The nanobody covered a patch of a bacterial protein annotated as a Tat (twin-arginine translocation) pathway signal sequence. This surface consisted of several strands and a neighbouring loop rich in proline and leucine, with charged side chains scattered among the hydrophobic ones. All structures and binding effects here are model predictions, and experiments might show something different.

Target sequence: MSLPSQTPVSPETPTLPRRLLLRMAAAAGSVTAAVLAGCGFSGRPAARSEADMAFRRVAARHLYNRYNNRIYRGMLPPMLYAVGTLEVNLAANGQVRSVRWMRGPTHVPEVMREIETMVRSAAPFPSPGGRGGRYVDTWLWDRSGRFQLDSLTEGQLRA

Starting nanobody: EVQLLESGGGLVQPGGSLRLSCAASGRTFSIRFMAWFRQAPGKERELVSEIILNRLTLYADSVKGRFTISRDNSKNTLYLQMNSLKPEDTAVYYCNAMRLLSDDLYDYWGQGTLVTVSS

This is the structural model for those sequences.
Amino acid sequence: MSLPSQTPVSPETPTLPRRLLLRMAAAAGSVTAAVLAGCGFSGRPAARSEADMAFRRVAARHLYNRYNNRIYRGMLPPMLYAVGTLEVNLAANGQVRSVRWMRGPTHVPEVMREIETMVRSAAPFPSPGGRGGRYVDTWLWDRSGRFQLDSLTEGQLRA
Amino acid sequence: EVQLLESGGGLVQPGGSLRLSCAASGRTFSIRFMAWFRQAPGKERELVSEIILNRLTLYADSVKGRFTISRDNSKNTLYLQMNSLKPEDTAVYYCNAMRLLSDDLYDYWGQGTLVTVSS
Repeated sequence: MSLPSQTPVSPETPTLPRRLLLRMAAAAGSVTAAVLAGCGFSGRPAARSEADMAFRRVAARHLYNRYNNRIYRGMLPPMLYAVGTLEVNLAANGQVRSVRWMRGPTHVPEVMREIETMVRSAAPFPSPGGRGGRYVDTWLWDRSGRFQLDSLTEGQLRA
Repeated sequence: EVQLLESGGGLVQPGGSLRLSCAASGRTFSIRFMAWFRQAPGKERELVSEIILNRLTLYADSVKGRFTISRDNSKNTLYLQMNSLKPEDTAVYYCNAMRLLSDDLYDYWGQGTLVTVSS
């Protein structure tokens, strides 16, 4: 797999579901540069492949399976206790190399520590393949201590 | 590119109310988070309130019950209704938007609008 990925980005097809602009595939793209002799493909972030988006869901489901009794079922209450976006760097064998808050709920550092512990204790994750990968997700944390992950559509997106 | 333009700041007496607005323009289709931050003189910028997916909200403890965040998606406008204002609420208020695009986080900030609460 490539570097850990987070949610959709492509400007070319922003109205298509989760088609992403990527600053990615450069390594794979450069290896097949001869195939891309048209020169248009490597100059922009490429849309994420179905497989890359599928891994995000696999990793998120891994967490849901490990913490099944901690999932908030259905629609979250309107007011959250904490929200944060966490990057998890995974080795090829699914061990956690590091975690980094891209945007942390710094007003509740105890929640930050708990989430970090939950992620590390869930290792190994399913393999991201290759030389490892990034798993990025947003944690939606309720006051009850139950959570949802943004990458899974557990009720929030159906409102 | 996303451009943010705040308005609605001003001078108000303690106990008064203000409504801040932030108009977002440009490539707004993938904004997932919008927030208000504030910075008082001599202090670090702090989160006031955040809205996610036009529905889920979060408030700093110091403003809960007095401030209400909302977003009108059809106008791409974020609001902060500020009631029961206190001198401690005096700050420059900044609109913030974040796009999460291909696992990259892009931050956009407005220029700020001054709120002064004093007699």

Numbering is sequential along each chain, without an antibody scheme. At the start, the binder's CDR2 lay along target residues 75 to 83, with Thr57 making backbone hydrogen bonds to target Pro78 and Leu80. Binder Glu50, Asn96 and Met98 gathered around target Arg103. Each round was compared with the parent, the best design up to that point.

## Round 1: position 56

Changing binder Leu56 to Gly, in CDR2, was predicted to be deleterious. The leucine had nestled against target Leu76, Pro78, Leu80 and Leu140, and the variant could not be placed confidently. Glycine probably left this hydrophobic patch uncovered and loosened the loop.

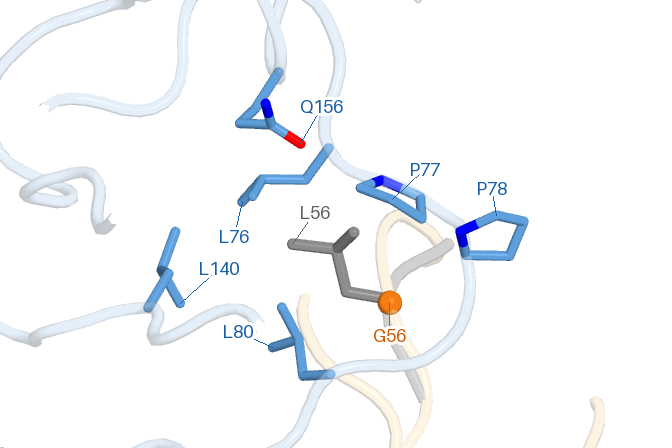
Leu56 to Gly near target Leu76, Pro78, Leu80 and Leu140, with the old side chain gray, the new residue orange and the target's residues blue. Only one of the repeated predictions is pictured each time, with dashes for its possible hydrogen bonds; the text counts only contacts that most of the models share.

## Round 2: position 100

Leu100 to Ile, in CDR3, was predicted to be neutral. The leucine had no consistent partner, and isoleucine only grazed target Thr138. The pose shifted, and binder Asp103 lost its salt bridge to target Arg48 and approached the like-charged target Asp52.

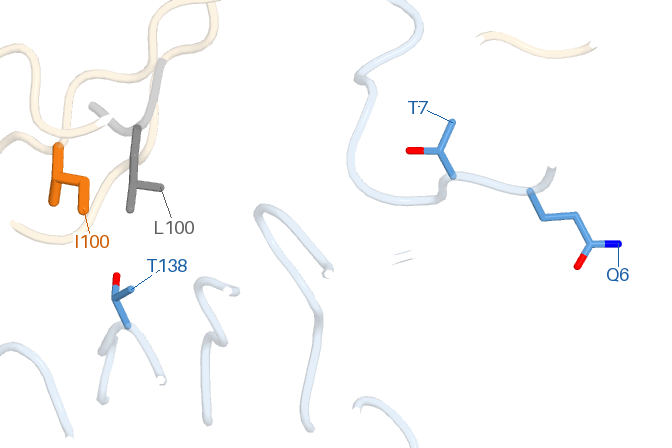
Leu100 to Ile near target Gln6, Thr7 and Thr138.

## Round 3: positions 32, 33, 55 and 103

With Arg32 to Phe, Phe33 to Glu, Arg55 to Asn and Asp103 to Arg together, computed binding went down. No reliable pose emerged. In the parent, Arg32 and Asp103 had paired with target Asp150 and Arg48, Phe33 had rested on target Thr138, and Arg55 had hydrogen-bonded to target Leu76 and Gln156. Any of these edits could have been responsible.

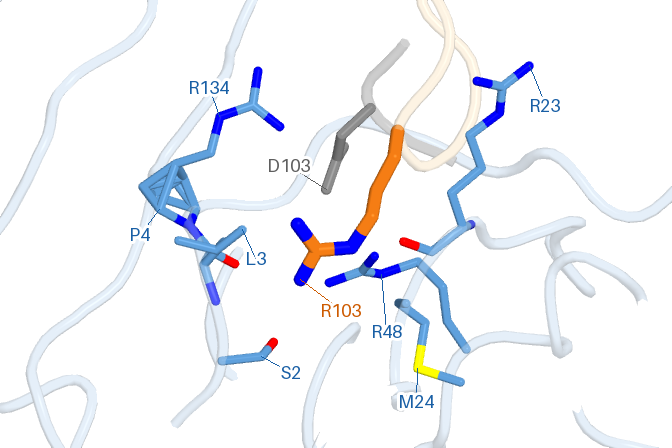
Asp103 to Arg, overlaid on the parent's pose, near target Arg23, Arg48 and Arg134.

## Round 4: position 105

Leu105 to Met, in CDR3, left computed binding about level. Leucine had touched target Thr85 and Met102, whereas methionine kept only Met102. In the shifted pose, binder Asp107 gained a salt bridge to target Arg103, which may have offset the loss.

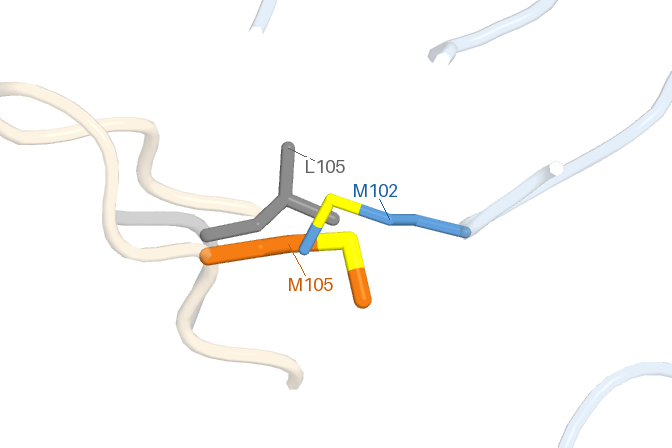
Leu105 to Met beside target Met102.

## Round 5: positions 27, 57, 101 and 106

Arg27 to Leu, Thr57 to Ser, Leu101 to Gly and Tyr106 to Phe were jointly predicted to be deleterious. The variant's placement was uncertain. Of these residues, only Thr57 had been firmly engaged, through backbone bonds that serine could also make, so the contacts did not explain the result.

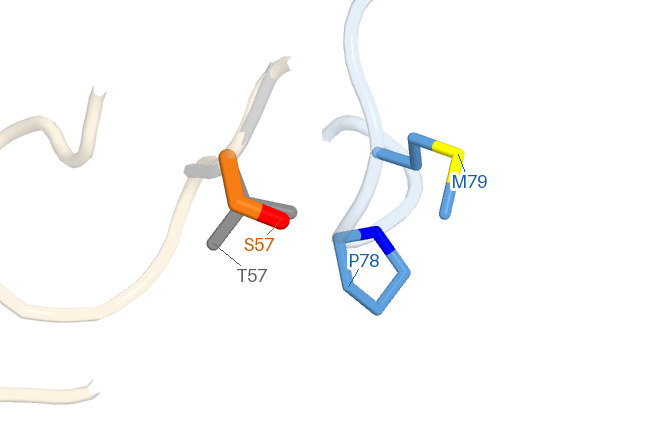
Thr57 to Ser, overlaid on the parent's pose, beside target Pro78 and Met79.

## Round 6: position 53

Leu53 to Ser, in CDR2, was predicted to be beneficial, and the variant became the parent. Leucine had leaned on target Leu157, while serine had no lasting partner. The benefit may have come from the accompanying shift in pose: binder Leu100 reached target Thr85, binder Asp107 paired with target Arg103, and binder Asp103 traded target Arg48 for Arg56.

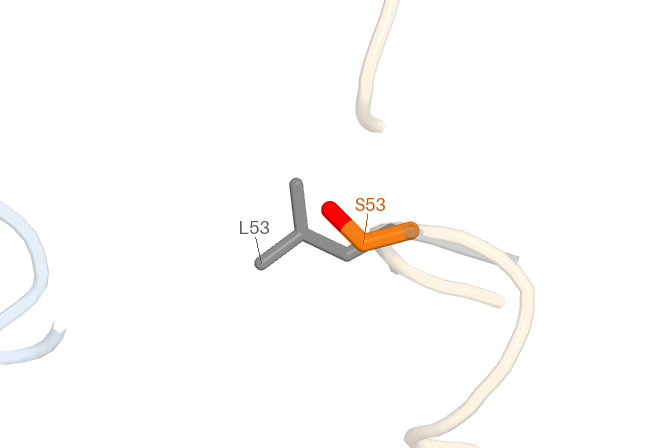
Leu53 to Ser, with no target residue close enough to be drawn.

## Round 7: position 105

Computed binding went down sharply when Leu105 was changed to Phe. Leucine had fitted against target Thr85 and Met102, but the variant had no dependable pose. Since flexible methionine had been tolerated earlier, the rigid ring was probably the wrong shape for this spot.

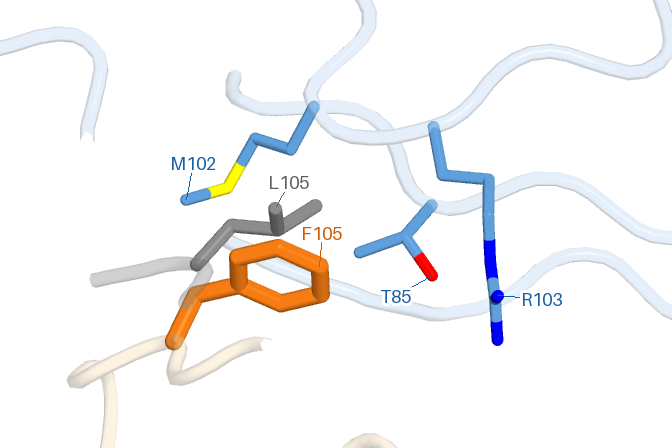
Leu105 to Phe near target Thr85, Met102 and Arg103.

## Round 8: positions 52, 55, 56 and 107

The combination of Ile52 to Leu, Arg55 to Ser, Leu56 to Val and Asp107 to Glu was predicted to be strongly deleterious. The variant could not be positioned reliably. The CDR2 residues had covered target Val83, Met75, Leu76 and Leu80, and Asp107 had paired with target Arg103. No single edit could be blamed.

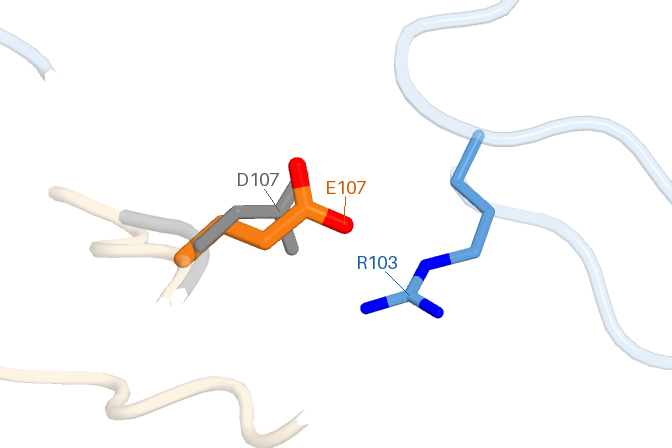
Asp107 to Glu, overlaid on the parent's pose, beside target Arg103.

## Round 9: position 104

For Asp104 to Trp, in CDR3, computed binding went down. Aspartate had formed a salt bridge with target Arg134, and the uncharged tryptophan found no stable partner. The binder also moved, losing contacts with target Tyr81, Thr85 and Arg56.

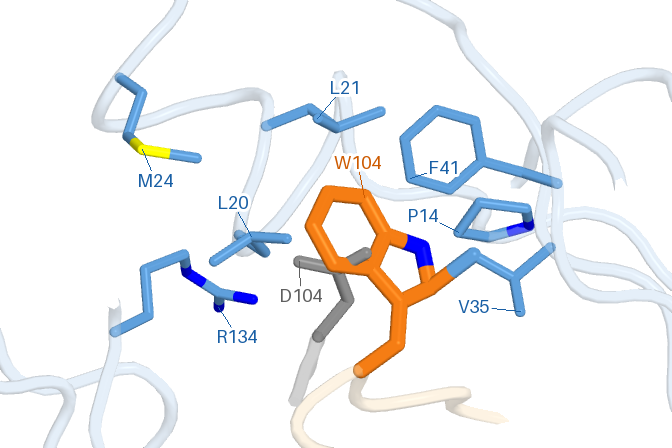
Asp104 to Trp, with target residues including Leu20, Phe41 and Arg134.

## Round 10: position 100

Leu100 to Phe was predicted to be deleterious. In this parent, leucine lay against target Thr85 and Val136, and phenylalanine kept only Thr85. The larger ring may have displaced the binder, which lost contacts with target Tyr81 and Arg56 and brought its Arg32 near the like-charged target Arg158.

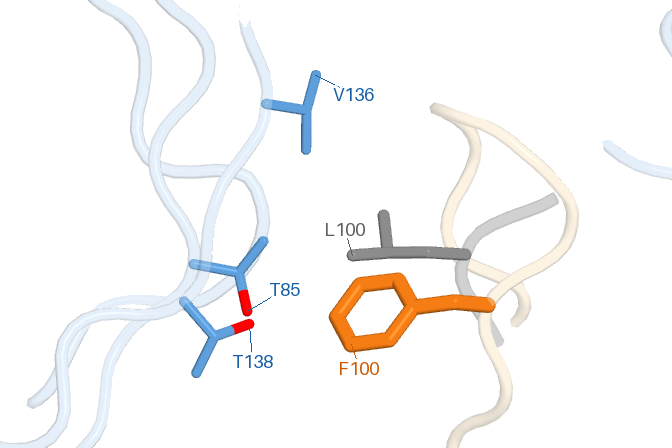
Leu100 to Phe near target Thr85, Val136 and Thr138.

## Round 11: position 56

Leu56 to Gly, now made in the Ser53 parent, sent computed binding steeply down. Leucine had covered target Leu76 and Leu80, and without it the pose was again uncertain. Seeing this in both parents suggested that the leucine was a hydrophobic anchor.

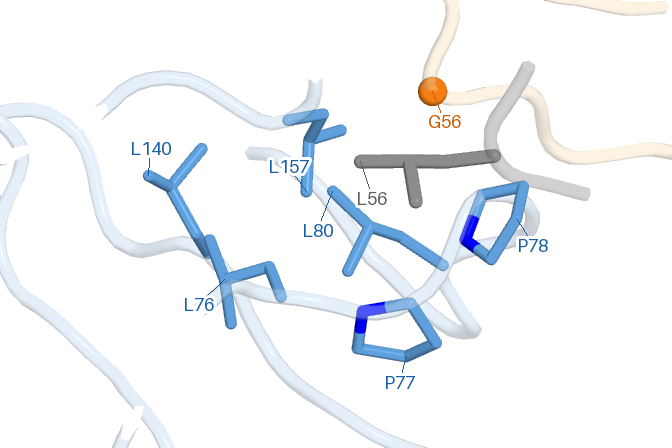
Leu56 to Gly near target Leu76, Pro78, Leu80 and Leu157.

## Round 12: position 107

Changing Asp107 to Gly, in CDR3, was predicted to be highly deleterious. The edit removed the carboxylate that paired with target Arg103, and no trustworthy pose remained. Both the missing charge and glycine's flexibility may have contributed.

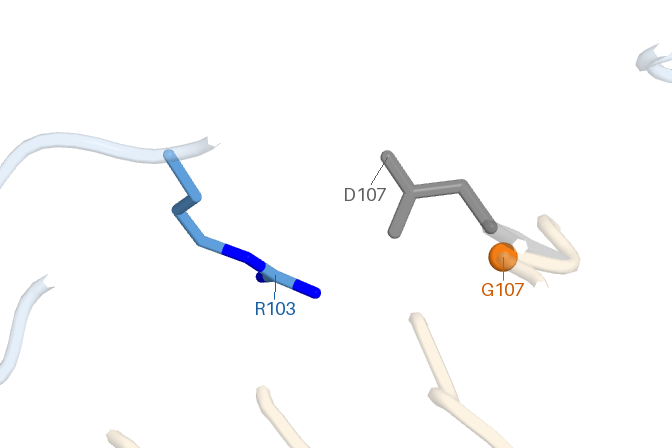
Asp107 to Gly, overlaid on the parent's pose, beside target Arg103.

## Round 13: positions 55, 56, 105 and 107

Arg55 to Ser, Leu56 to Val, Leu105 to Arg and Asp107 to Asn together drove computed binding far down. The variant had no convincing placement. The edits shortened side chains facing target Met75, Leu76 and Leu80, put a charge where leucine had met target Met102, and neutralized a partner of target Arg103. Their effects could not be separated.

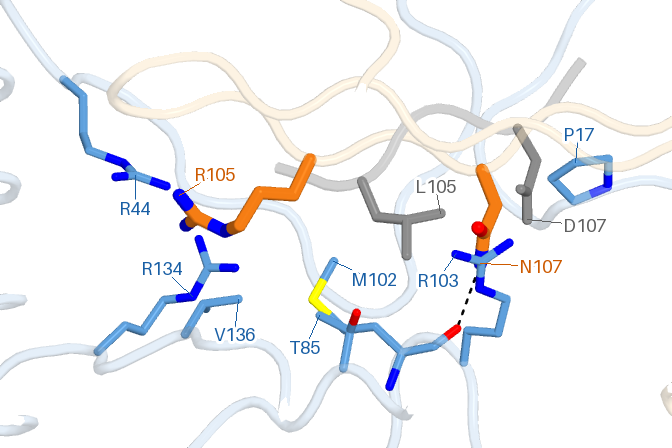
Leu105 to Arg and Asp107 to Asn, with target residues including Thr85, Met102 and Arg103.

## Round 14: position 55

On its own, Arg55 to Ser was predicted to be strongly deleterious. Arginine had lain against target Met75 and hydrogen-bonded to the backbone of target Leu76. Serine was probably too short to do either, and the pose became unreliable. This edit might have sufficed to explain rounds 8 and 13.

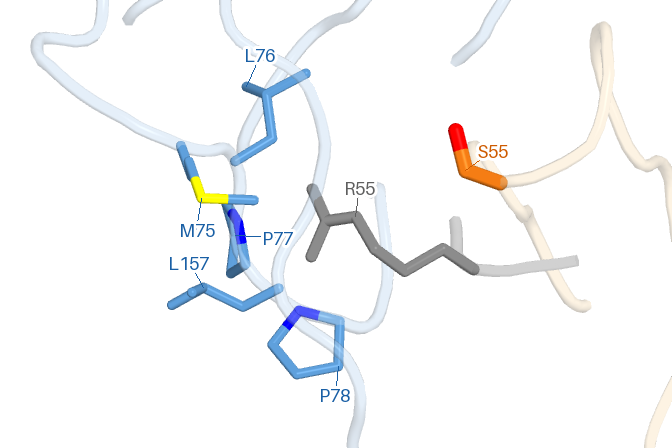
Arg55 to Ser near target Met75, Leu76 and Pro78.

## Round 15: position 103

With Asp103 to Val, in CDR3, computed binding went up greatly, and this variant became the parent. Aspartate had paired with target Arg56 but sat near the like-charged target Asp52. Valine kept the backbone hydrogen bond to target Arg134 and added packing against that residue and target Val136. Relieved repulsion and new nonpolar contact apparently outweighed losing the salt bridge and binder Leu100's contact with target Thr85.

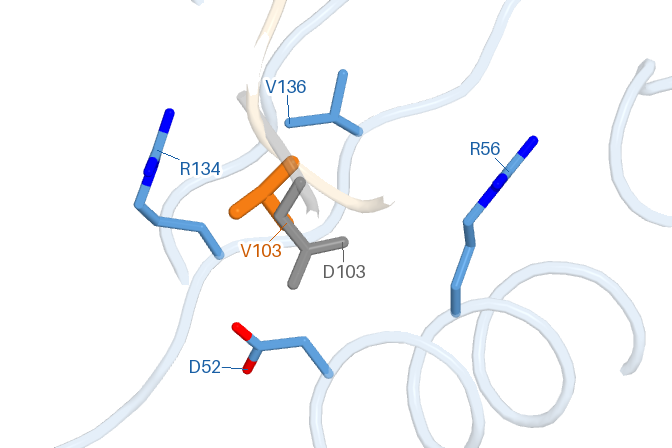
Asp103 to Val among target Asp52, Arg56, Arg134 and Val136.

## Round 16: position 32

Arg32 to Ser, in CDR1, was predicted to be severely deleterious. Arginine had formed a salt bridge with target Asp150 and rested on target Leu157, whereas serine held no contact. Binder Ser53 met Leu157 in the shifted pose, but apparently could not make up for the long, charged side chain.

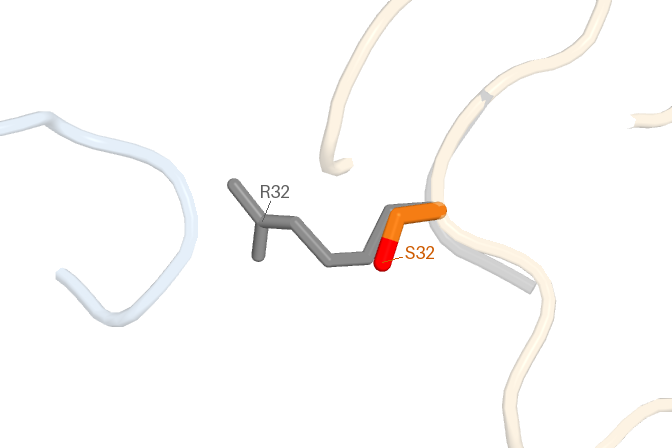
Arg32 to Ser, with no target residue close enough to be drawn.

## Round 17: position 102

Computed binding hardly changed with Ser102 to Leu, in CDR3. Serine had brushed target Ser49, Asp52, Met53, Arg56 and Val136, and leucine settled against Asp52 and Met53 as the pose shifted. Covering a charged group may have cancelled the value of the extra packing.

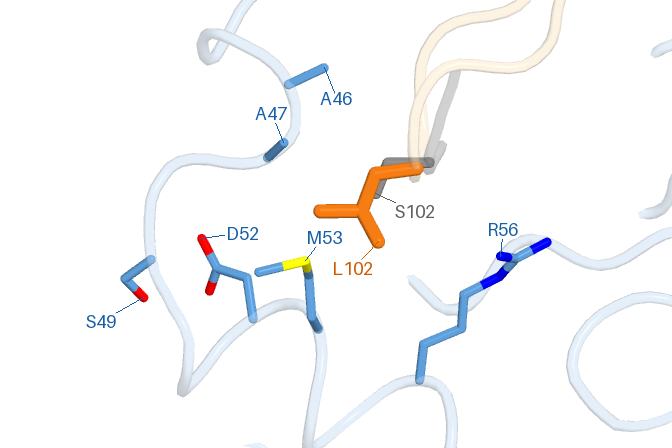
Ser102 to Leu near target Ser49, Asp52, Met53 and Arg56.

## Round 18: positions 58, 98, 100 and 107

Leu58 to Val, Met98 to Ala, Leu100 to Ile and Asp107 to Glu were together predicted to be beneficial, and all were kept. Val58 retained target His107 and exchanged target Ala82 for Leu80 and Val83. Ala98 still touched target Arg103, and Glu107 preserved the salt bridge to it. Ile100 left target Val136 and only skimmed Thr85 and Thr138.

As the pose moved, binder Phe33, Leu47 and Ile52 gained target Arg103, His107 and Leu157, respectively, while binder Val103 lost its packing against target Arg134. No edit could be credited individually.

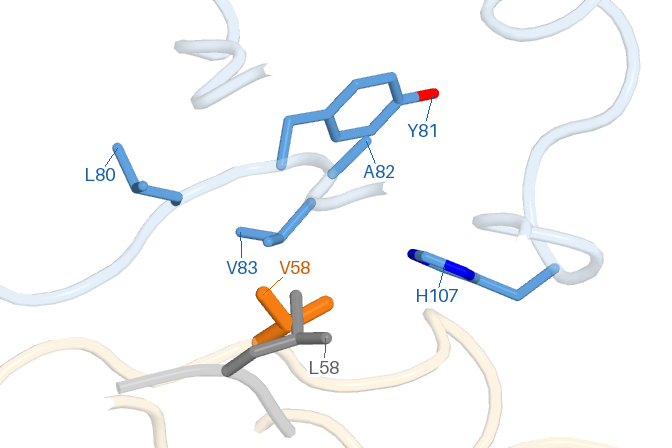
Leu58 to Val near target Leu80, Ala82, Val83 and His107.

## What the target wants from a binder

The best design came from round 18 and carried Ser53, Val58, Ala98, Ile100, Val103 and Glu107. Its predicted binding was far better than the start's, and its interface was modelled with confidence.

Final nanobody: EVQLLESGGGLVQPGGSLRLSCAASGRTFSIRFMAWFRQAPGKERELVSEIISNRLTVYADSVKGRFTISRDNSKNTLYLQMNSLKPEDTAVYYCNAARILSVDLYEYWGQGTLVTVSS

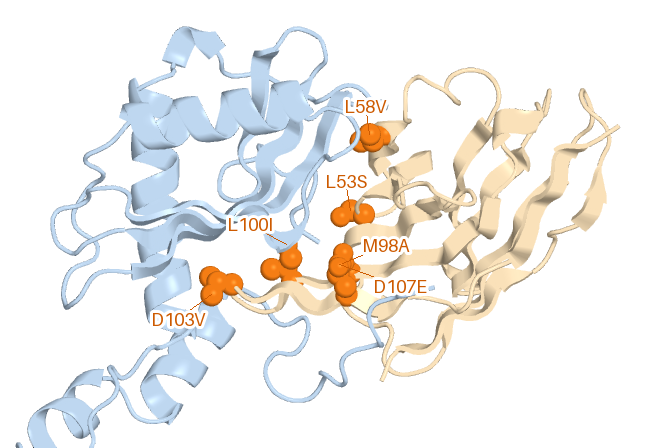
The final complex, with the target pale blue, the binder pale orange and the side chains that differ from the start as orange spheres.

In CDR2, the predictions favored leucine at binder position 56, against target Leu76, Pro78 and Leu80, and arginine at 55, which finally bonded to the backbone of target Gln156. Between-chain backbone pairing at Thr57 persisted from start to finish, and serine was preferred to leucine at 53.

They also favored complementary charges: binder Arg32 for target Asp150, binder Asp104 for target Arg134, and an acid at binder position 107 for target Arg103, which also paired with binder Glu50. At binder position 103, a small hydrophobic residue was preferred to an acid beside target Asp52. Position 105 accepted leucine or methionine against target Met102, and 102 tolerated serine or leucine.

The predictions argued against cutting binder positions 32, 55, 56 or 107 down to serine or glycine, and against aromatic rings at 100, 104 and 105.